The starting design is a 124-residue nanobody against a viral Holliday junction resolvase, RuvC, and it has no reliably predicted placement on that target. Every structure and outcome here comes from computation, with no assay behind it.

Target: MKLISVDQSTSHCAVIFWQDDKPVDKKLIRTGSTHSKTKSKNVNYFPIITQQIDFVCDKLCEYVEEFQPEYFVLESPAMGAFGDAKATLLTLFRAINETLVEKTYLTKYQISSYTPTSVKAFARDYLPEEERLVNNKKRKMEKKDMVRACELTEYGFLEGLTLTTGKADYADAYFIGLKFIKDKQ

Starting nanobody: QVQLVESGGGLVQAGGSLRLSCAASGRITSLYTMGWFRQAPGKEREFVAAIRLINGRTYYADSVKGRFTISRDNAKNTVYLQMNSLKPEDTAVYYCAASTSGFPRKSTSPVEYWGQGTQVTVSS

Here is the predicted structure of the unmutated complex.
């Protein structure tokens, strides 16, 4: 089974390519505003947010056409959050779903999504048993915990990465994909 | 269940044309994609063309682009494959395929329903 899993955002869109239940490649899509005072190498800059969203969608369509996955899985927006950052994530989520169906061979039945809460709950079980509880309550999974769970589960996958090169984003995308694989079994 | 019935195969000289038909019946309202695969002797079944049933968007293998055209008749739940400028390497059994999934070029696993196949032979 070939799968693409994505932890999408405009700034750090982590993409993992899966073949036969194993990650075989990973890519990070980075965009930013041309109005930003500081520019980074390997970031694609645009004057408006909708152009950043379009770029992410176009790259994902390119990856779908190149890799030819049977399934595509991404993160759904968290319920109940508000503000400009949440509006951007909701817009990106809908844009990815609509663009993949419009521009690729994928149908809505080949595209799945999970909430951040469900992915974090799933990833907690990949920590050592003694680390799954804090004060007799389920651990609240944070970036460091997602990274640690990924490092223990897929040895070497995050090696050489930092936060600015997408370490935490790849860990999230890894568990989004692994959850889909386990749910298919 | 869904049943797929192909017709229109046969023998044709290189440079000639054939038109394949596939009629779908049964529980067809769940289908999103119909299309064609082919299998030459000693080779694996390969993607040829597909059509998205809701909006008519078409997809083609690189080897057939510009020569083959997939189309549909909504009233009859039938898809057609018009094959022009046929070459000897187009010789194969052609299978109608249907699914709720789209068809990657390198996998048959998303296909939920197959027809029985129809032979196309292109003589040199």
């Amino acid at each position: 089974m070939k799968l693409i899993s994505v932890d999408q955002s405009t700034s750090h869109c982590a993409v993992i390519f899966w073949q036969d239940d194993k990650p075989v490649d990973k890519k990070l899509i980075r965009t930013g505003s041309t109005h930003s005072k500081t520019k980074s190498k390997n970031v694609n800059y645009f004057p408006i947010i909708t152009q950043q969203i379009d770029f992410v969608c176009d790259k994902l369509c390119e990856y779908v056409e190149e890799f030819q996955p049977e399934y595509f899985v991404l993160e759904s927006p968290a319920m109940g959050a508000f503000g400009d950052a949440k509006a951007t994530l909701l817009t990106l989520f809908r844009a990815i779903n609509e663009t993949l169906v419009e521009k690729t061979y994928l149908t809505k039945y080949q595209i799945s999504s999970y909430t951040p809460t469900s992915v974090k709950a799933f990833a907690r079980d990949y920590l050592p048993e003694e680390e799954r509880l804090v004060n007799n309550k389920k651990r609240k999974m944070e970036k460091k915990d997602m990274v640690r769970a990924c490092e223990l589960t897929e040895y070497g996958f995050l090696e050489g990465l930092t936060l600015t090169t997408g370490k935490a984003d790849y860990a999230d995308a890894y568990f989004i994909g692994l959850k889909f694989i386990k749910d298919k079994q | 269940q869904v049943q797929l019935v192909e017709s229109g195969g046969g023998l044709v000289q290189a440079g000639g044309s054939l038109r394949l038909s596939c009629a779908a019946s049964g529980r067809i309202t769940s289908l999103y994609t119909m299309g064609w695969f082919r299998q030459a002797p000693g080779k694996e079944r390969e993607f040829v063309a597909a059509i998205r049933l809701i909006n008519g968007r078409t997809y083609y293998a690189d080897s057939v682009k510009g020569r083959f055209t997939i189309s549909r008749d909504n009233a009859k739940n039938t898809v057609y494959l018009q094959m022009n400028s046929l070459k000897p390497e187009d010789t194969a059994v052609y299978y109608c395929a249907a699914s709720t999934s789209g068809f990657p070029r390198k996998s048959t696993s998303p296909v939920e329903y197959w027809g029985q196949g129809t032979q196309v032979t292109v003589s040199s």

Numbering runs sequentially along each chain, without an antibody scheme. Mutations are always in the nanobody, and each candidate is built on and compared with the incumbent, the best design so far.

## Candidate 1: CDR3

The mutations are G to Q at position 102 and P to N at position 104, neither of which starts with a dependable contact. Introducing them is predicted to lower binding. The placement stays uncertain, so contacts offer no explanation.

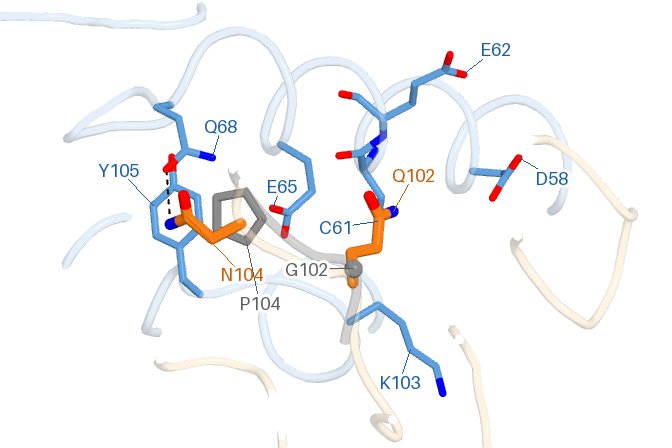
G to Q at 102 and P to N at 104 near target E65, Q68 and Y105, with old side chains gray, new ones orange and target residues blue. Dashes in these pictures mark polar contacts in a single prediction; the discussion ignores those that don't recur across predictions.

## Candidate 2: CDR2

This pairs R to V at position 52 with R to S at position 57; neither arginine has a known partner. Basically, the pair pushes predicted binding downward. Two positive charges are gone, and no clear interface appears.

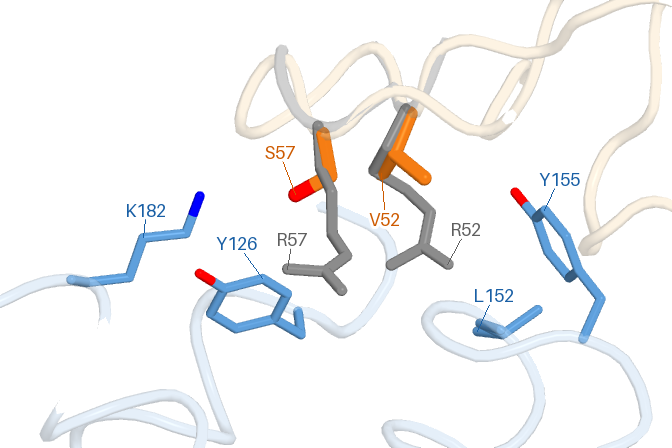
R to V at 52 and R to S at 57, with target Y126, L152, Y155 and K182.

## Candidate 3: CDR2 and CDR3

Here R to F at position 52 comes with R to L at position 105, again with no established contacts to lose. Computed affinity declines from the incumbent's. The hydrophobic replacements leave the docking unresolved.

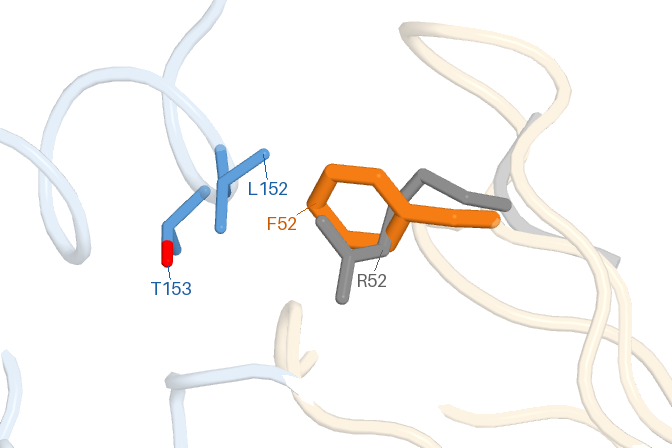
R to F at 52, with target L152 and T153.

## Candidate 4: CDR3

The mutation is P to S at position 110, where the proline has no assignable contact. The variant's modelled affinity sinks below the incumbent's. Serine may loosen the loop, but there is no trustworthy complex to check that against.

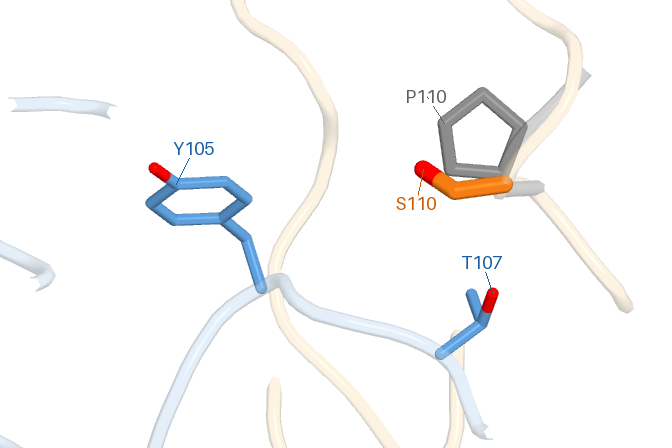
P to S at 110, with target Y105 and T107.

## Candidate 5: CDR2

R to L at position 52 replaces the partnerless arginine on its own. The change decreases predicted affinity. The nanobody remains unsettled, suggesting that a hydrophobic side chain here is not enough to anchor it.

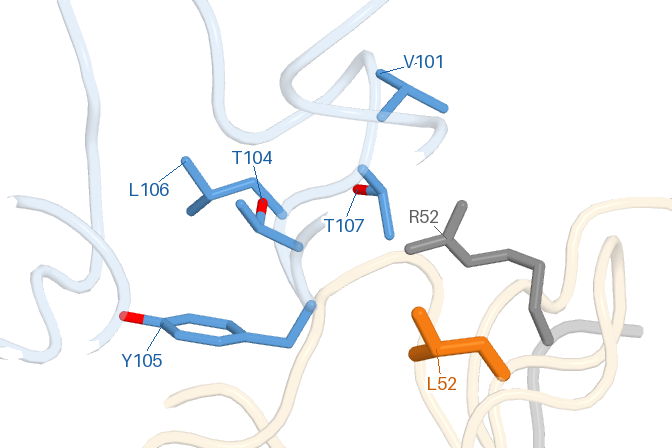
R to L at 52, with target V101 and T104 through T107.

## Candidate 6: CDR1 and CDR3

The mutations are Y to N at position 32 and F to Y at position 103, two aromatics without defined contacts. Introducing them is expected to lower binding. With the placement still doubtful, neither can be singled out.

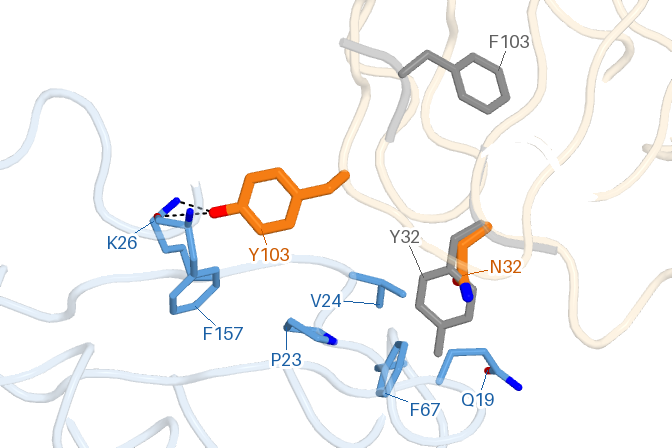
Y to N at 32 and F to Y at 103, with target residues including V24, K26, F67 and F157.

## Candidate 7: CDR2 and CDR3

R to Y at position 52 joins F to H at position 103; neither original has a reliable partner. Together they push computed binding downward. No convincing interface forms to show why.

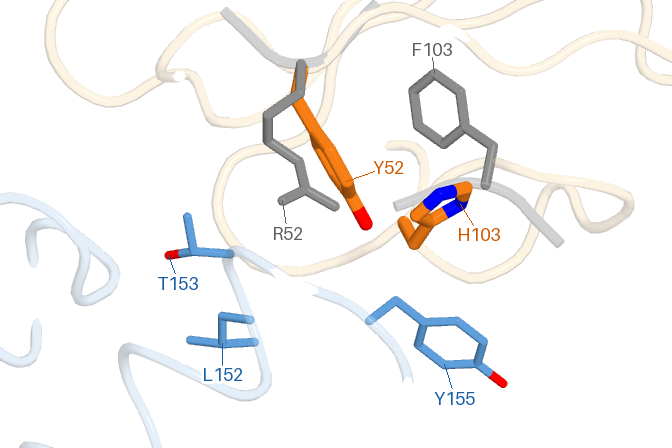
R to Y at 52 and F to H at 103, with target L152, T153 and Y155.

## Candidate 8: CDR2

R to K at position 52 keeps the charge of an arginine with no settled contacts. Predicted affinity shows a large improvement, and this becomes the incumbent.

The nanobody now docks convincingly. K52 hydrogen bonds to the backbone of target V101, T104 and L106 and rests against target Y105. This is where a target helix ends and turns into a loop, an arrangement that typically exposes carbonyl oxygens. Lysine's compact ammonium group probably fits among them in a way arginine's broad, flat tip cannot. The V, F, L and Y tried earlier lack such a group too, although only L was tested alone.

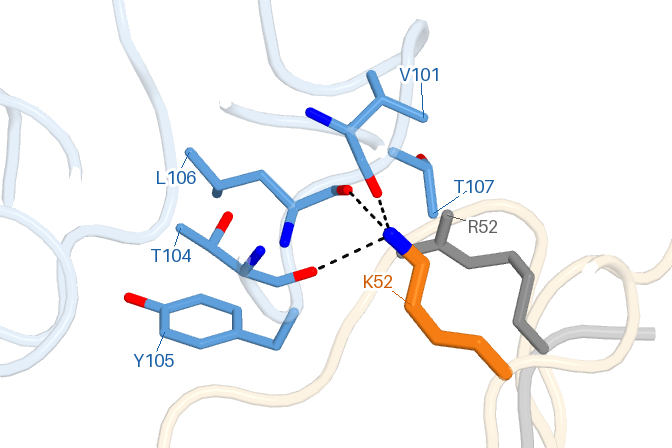
R to K at 52, with target V101 and T104 through T107.

## Candidate 9: CDR3

The mutation is S to R at position 101, where serine lies against target Q110. The variant's modelled affinity rises above the incumbent's, so the arginine is carried forward. It keeps the Q110 contact and adds a salt bridge with target E70 and a hydrogen bond to target Y71. Its longer reach likely explains the gain.

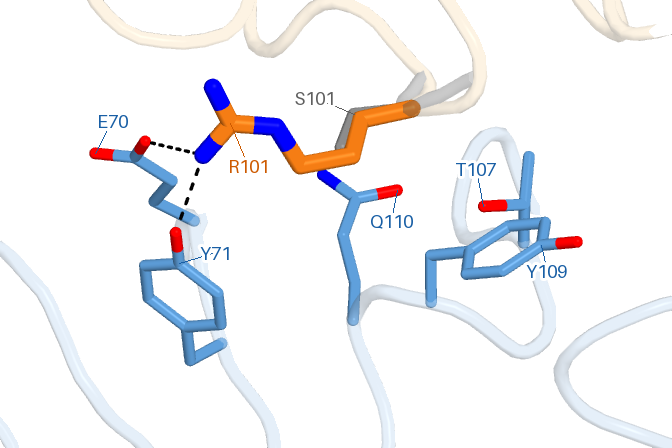
S to R at 101, with target E70, Y71, Y109 and Q110.

## Candidate 10: CDR3

P to F at position 104 replaces a proline nestled against target Q68 and Y105. The change sharply decreases predicted affinity, and the docking becomes unreliable. Proline probably both shapes the loop and fits a space too tight for a phenyl ring.

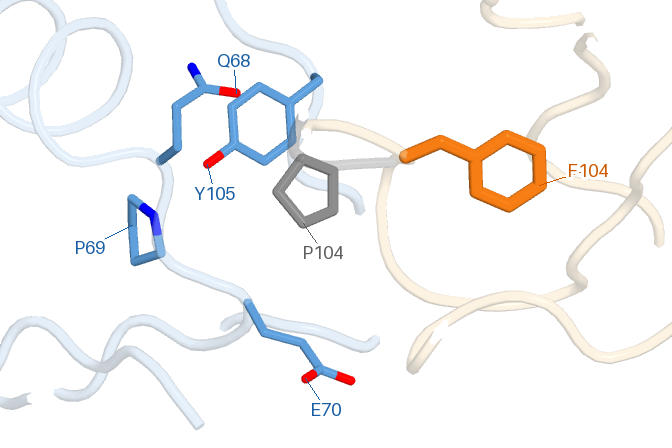
P to F at 104, overlaid on the earlier complex with target Q68, P69, E70 and Y105.

## Candidate 11: CDR3

G to L at position 102 alters a residue whose backbone hydrogen bonds to target Q110. Introducing leucine is predicted to lower binding greatly. The defined placement is lost, perhaps because the backbone can only approach this closely without a side chain.

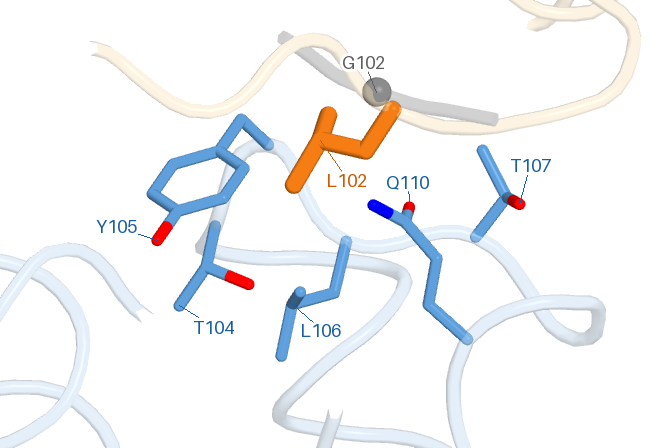
G to L at 102, overlaid on the earlier complex with target T104 through T107 and Q110.

## Candidate 12: CDR3

The mutations are S to K at position 109 and P to K at position 110. The serine hydrogen bonds to target E70, and the proline sits against it. Basically, the pair pushes computed binding far downward, and no dependable complex remains. Lysines beside a glutamate look attractive, but the fit of the small residues may matter more than charge. Either mutation could be responsible.

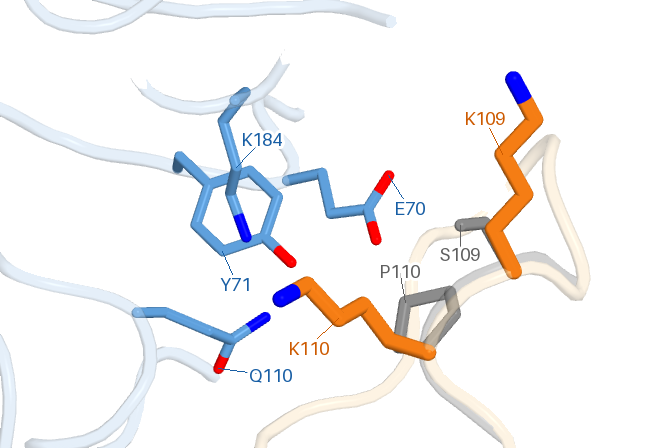
S to K at 109 and P to K at 110, overlaid on the earlier complex with target E70, Y71, Q110 and K184.

## Candidate 13: CDR3

G to I at position 102 puts a branched side chain on the glycine that bonds to target Q110 through its backbone. Predicted affinity declines steeply from the incumbent's. As with leucine, the docking dissolves, which suggests a need for glycine's small size or unusual backbone freedom.

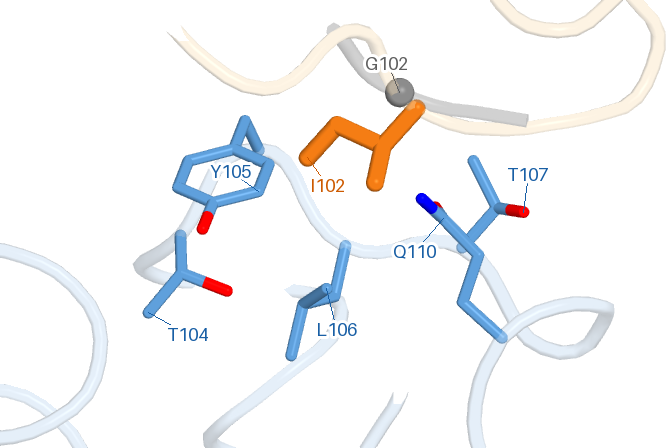
G to I at 102, overlaid on the earlier complex with target T104 through T107 and Q110.

## Candidate 14: CDR3

K to D at position 106 reverses the charge of a residue with no persistent target contact. Modelled affinity rises above the incumbent's, and the aspartate stays. D106 forms a salt bridge with target K2, so a possible repulsion between lysines appears to have become an attraction.

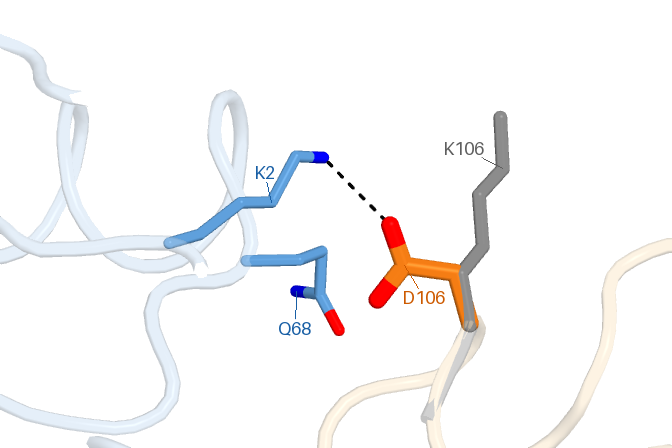
K to D at 106, with target K2 and Q68.

## Candidate 15: CDR1 and CDR3

This combines L to D at position 31 with R to L at position 101. L31 has no lasting contact, while R101 engages target E70, Y71 and Q110. The combination increases predicted affinity, giving a new incumbent.

D31 forms a salt bridge with target K108, and both hydrogen bonds to and leans on target Y109. L101 gives up the bonds to E70 and Y71 but lies against target Y109 and Q110. Elsewhere, nanobody R105 gains a salt bridge with target E65, while nanobody Y32 loses its contacts with target T107 and K108. The new interactions apparently outweigh the losses, though the credit cannot be divided between the mutations.

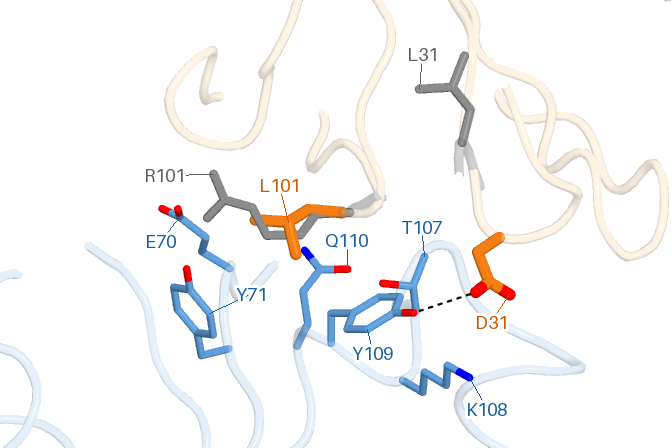
L to D at 31 and R to L at 101, with target E70, Y71 and T107 through Q110.

## Candidate 16: CDR1

D to W at position 31 replaces the aspartate paired with target K108 and Y109. Introducing tryptophan is expected to lower binding. W31 only rests against K108, and that contact probably cannot repay the lost salt bridge and hydrogen bond.

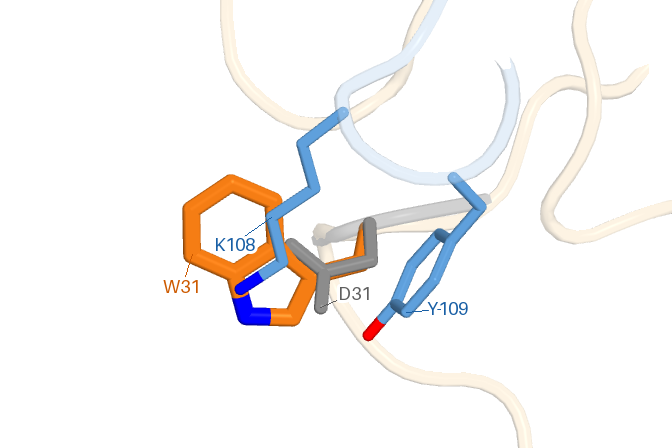
D to W at 31, with target K108 and Y109.

## What this target wants

The best design overall is candidate 15, predicted to bind far better than the start and with a well-defined interface. It carries D31, K52, L101 and D106.

Final nanobody: QVQLVESGGGLVQAGGSLRLSCAASGRITSDYTMGWFRQAPGKEREFVAAIKLINGRTYYADSVKGRFTISRDNAKNTVYLQMNSLKPEDTAVYYCAASTLGFPRDSTSPVEYWGQGTQVTVSS

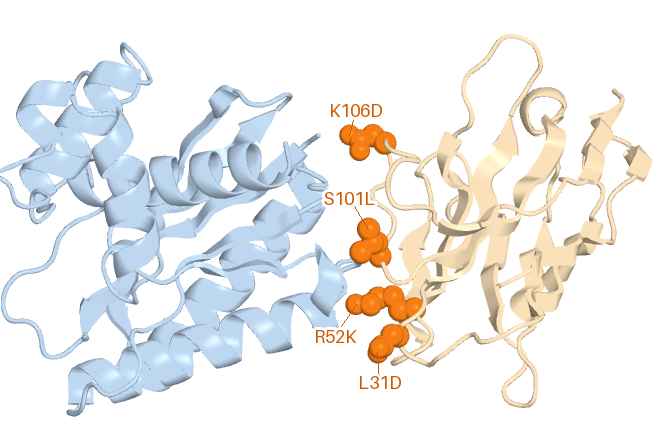
The whole final complex, with the target pale blue, the nanobody pale orange and side chains that differ from the start as orange spheres.

Above all, the predictions favor lysine at nanobody position 52, bonding to the target backbone where the helix ends. Nanobody N55, R57 and Y59 extend that backbone recognition across target E102 to Y105.

They also favor aspartates at nanobody positions 31 and 106, opposite target K108 and K2. Position 101 can take an arginine reaching target E70 or, alongside D31, a leucine against target Y109 and Q110. Nanobody T100 and R105 add bonds to target T107 and to E65 and Q68, respectively.

In CDR3, the predictions favor keeping G102, P104 and the S109 and P110 pair, which sit close against the target. The changes to avoid are bulky replacements at those positions, tryptophan at 31, and arginine or hydrophobic residues at 52.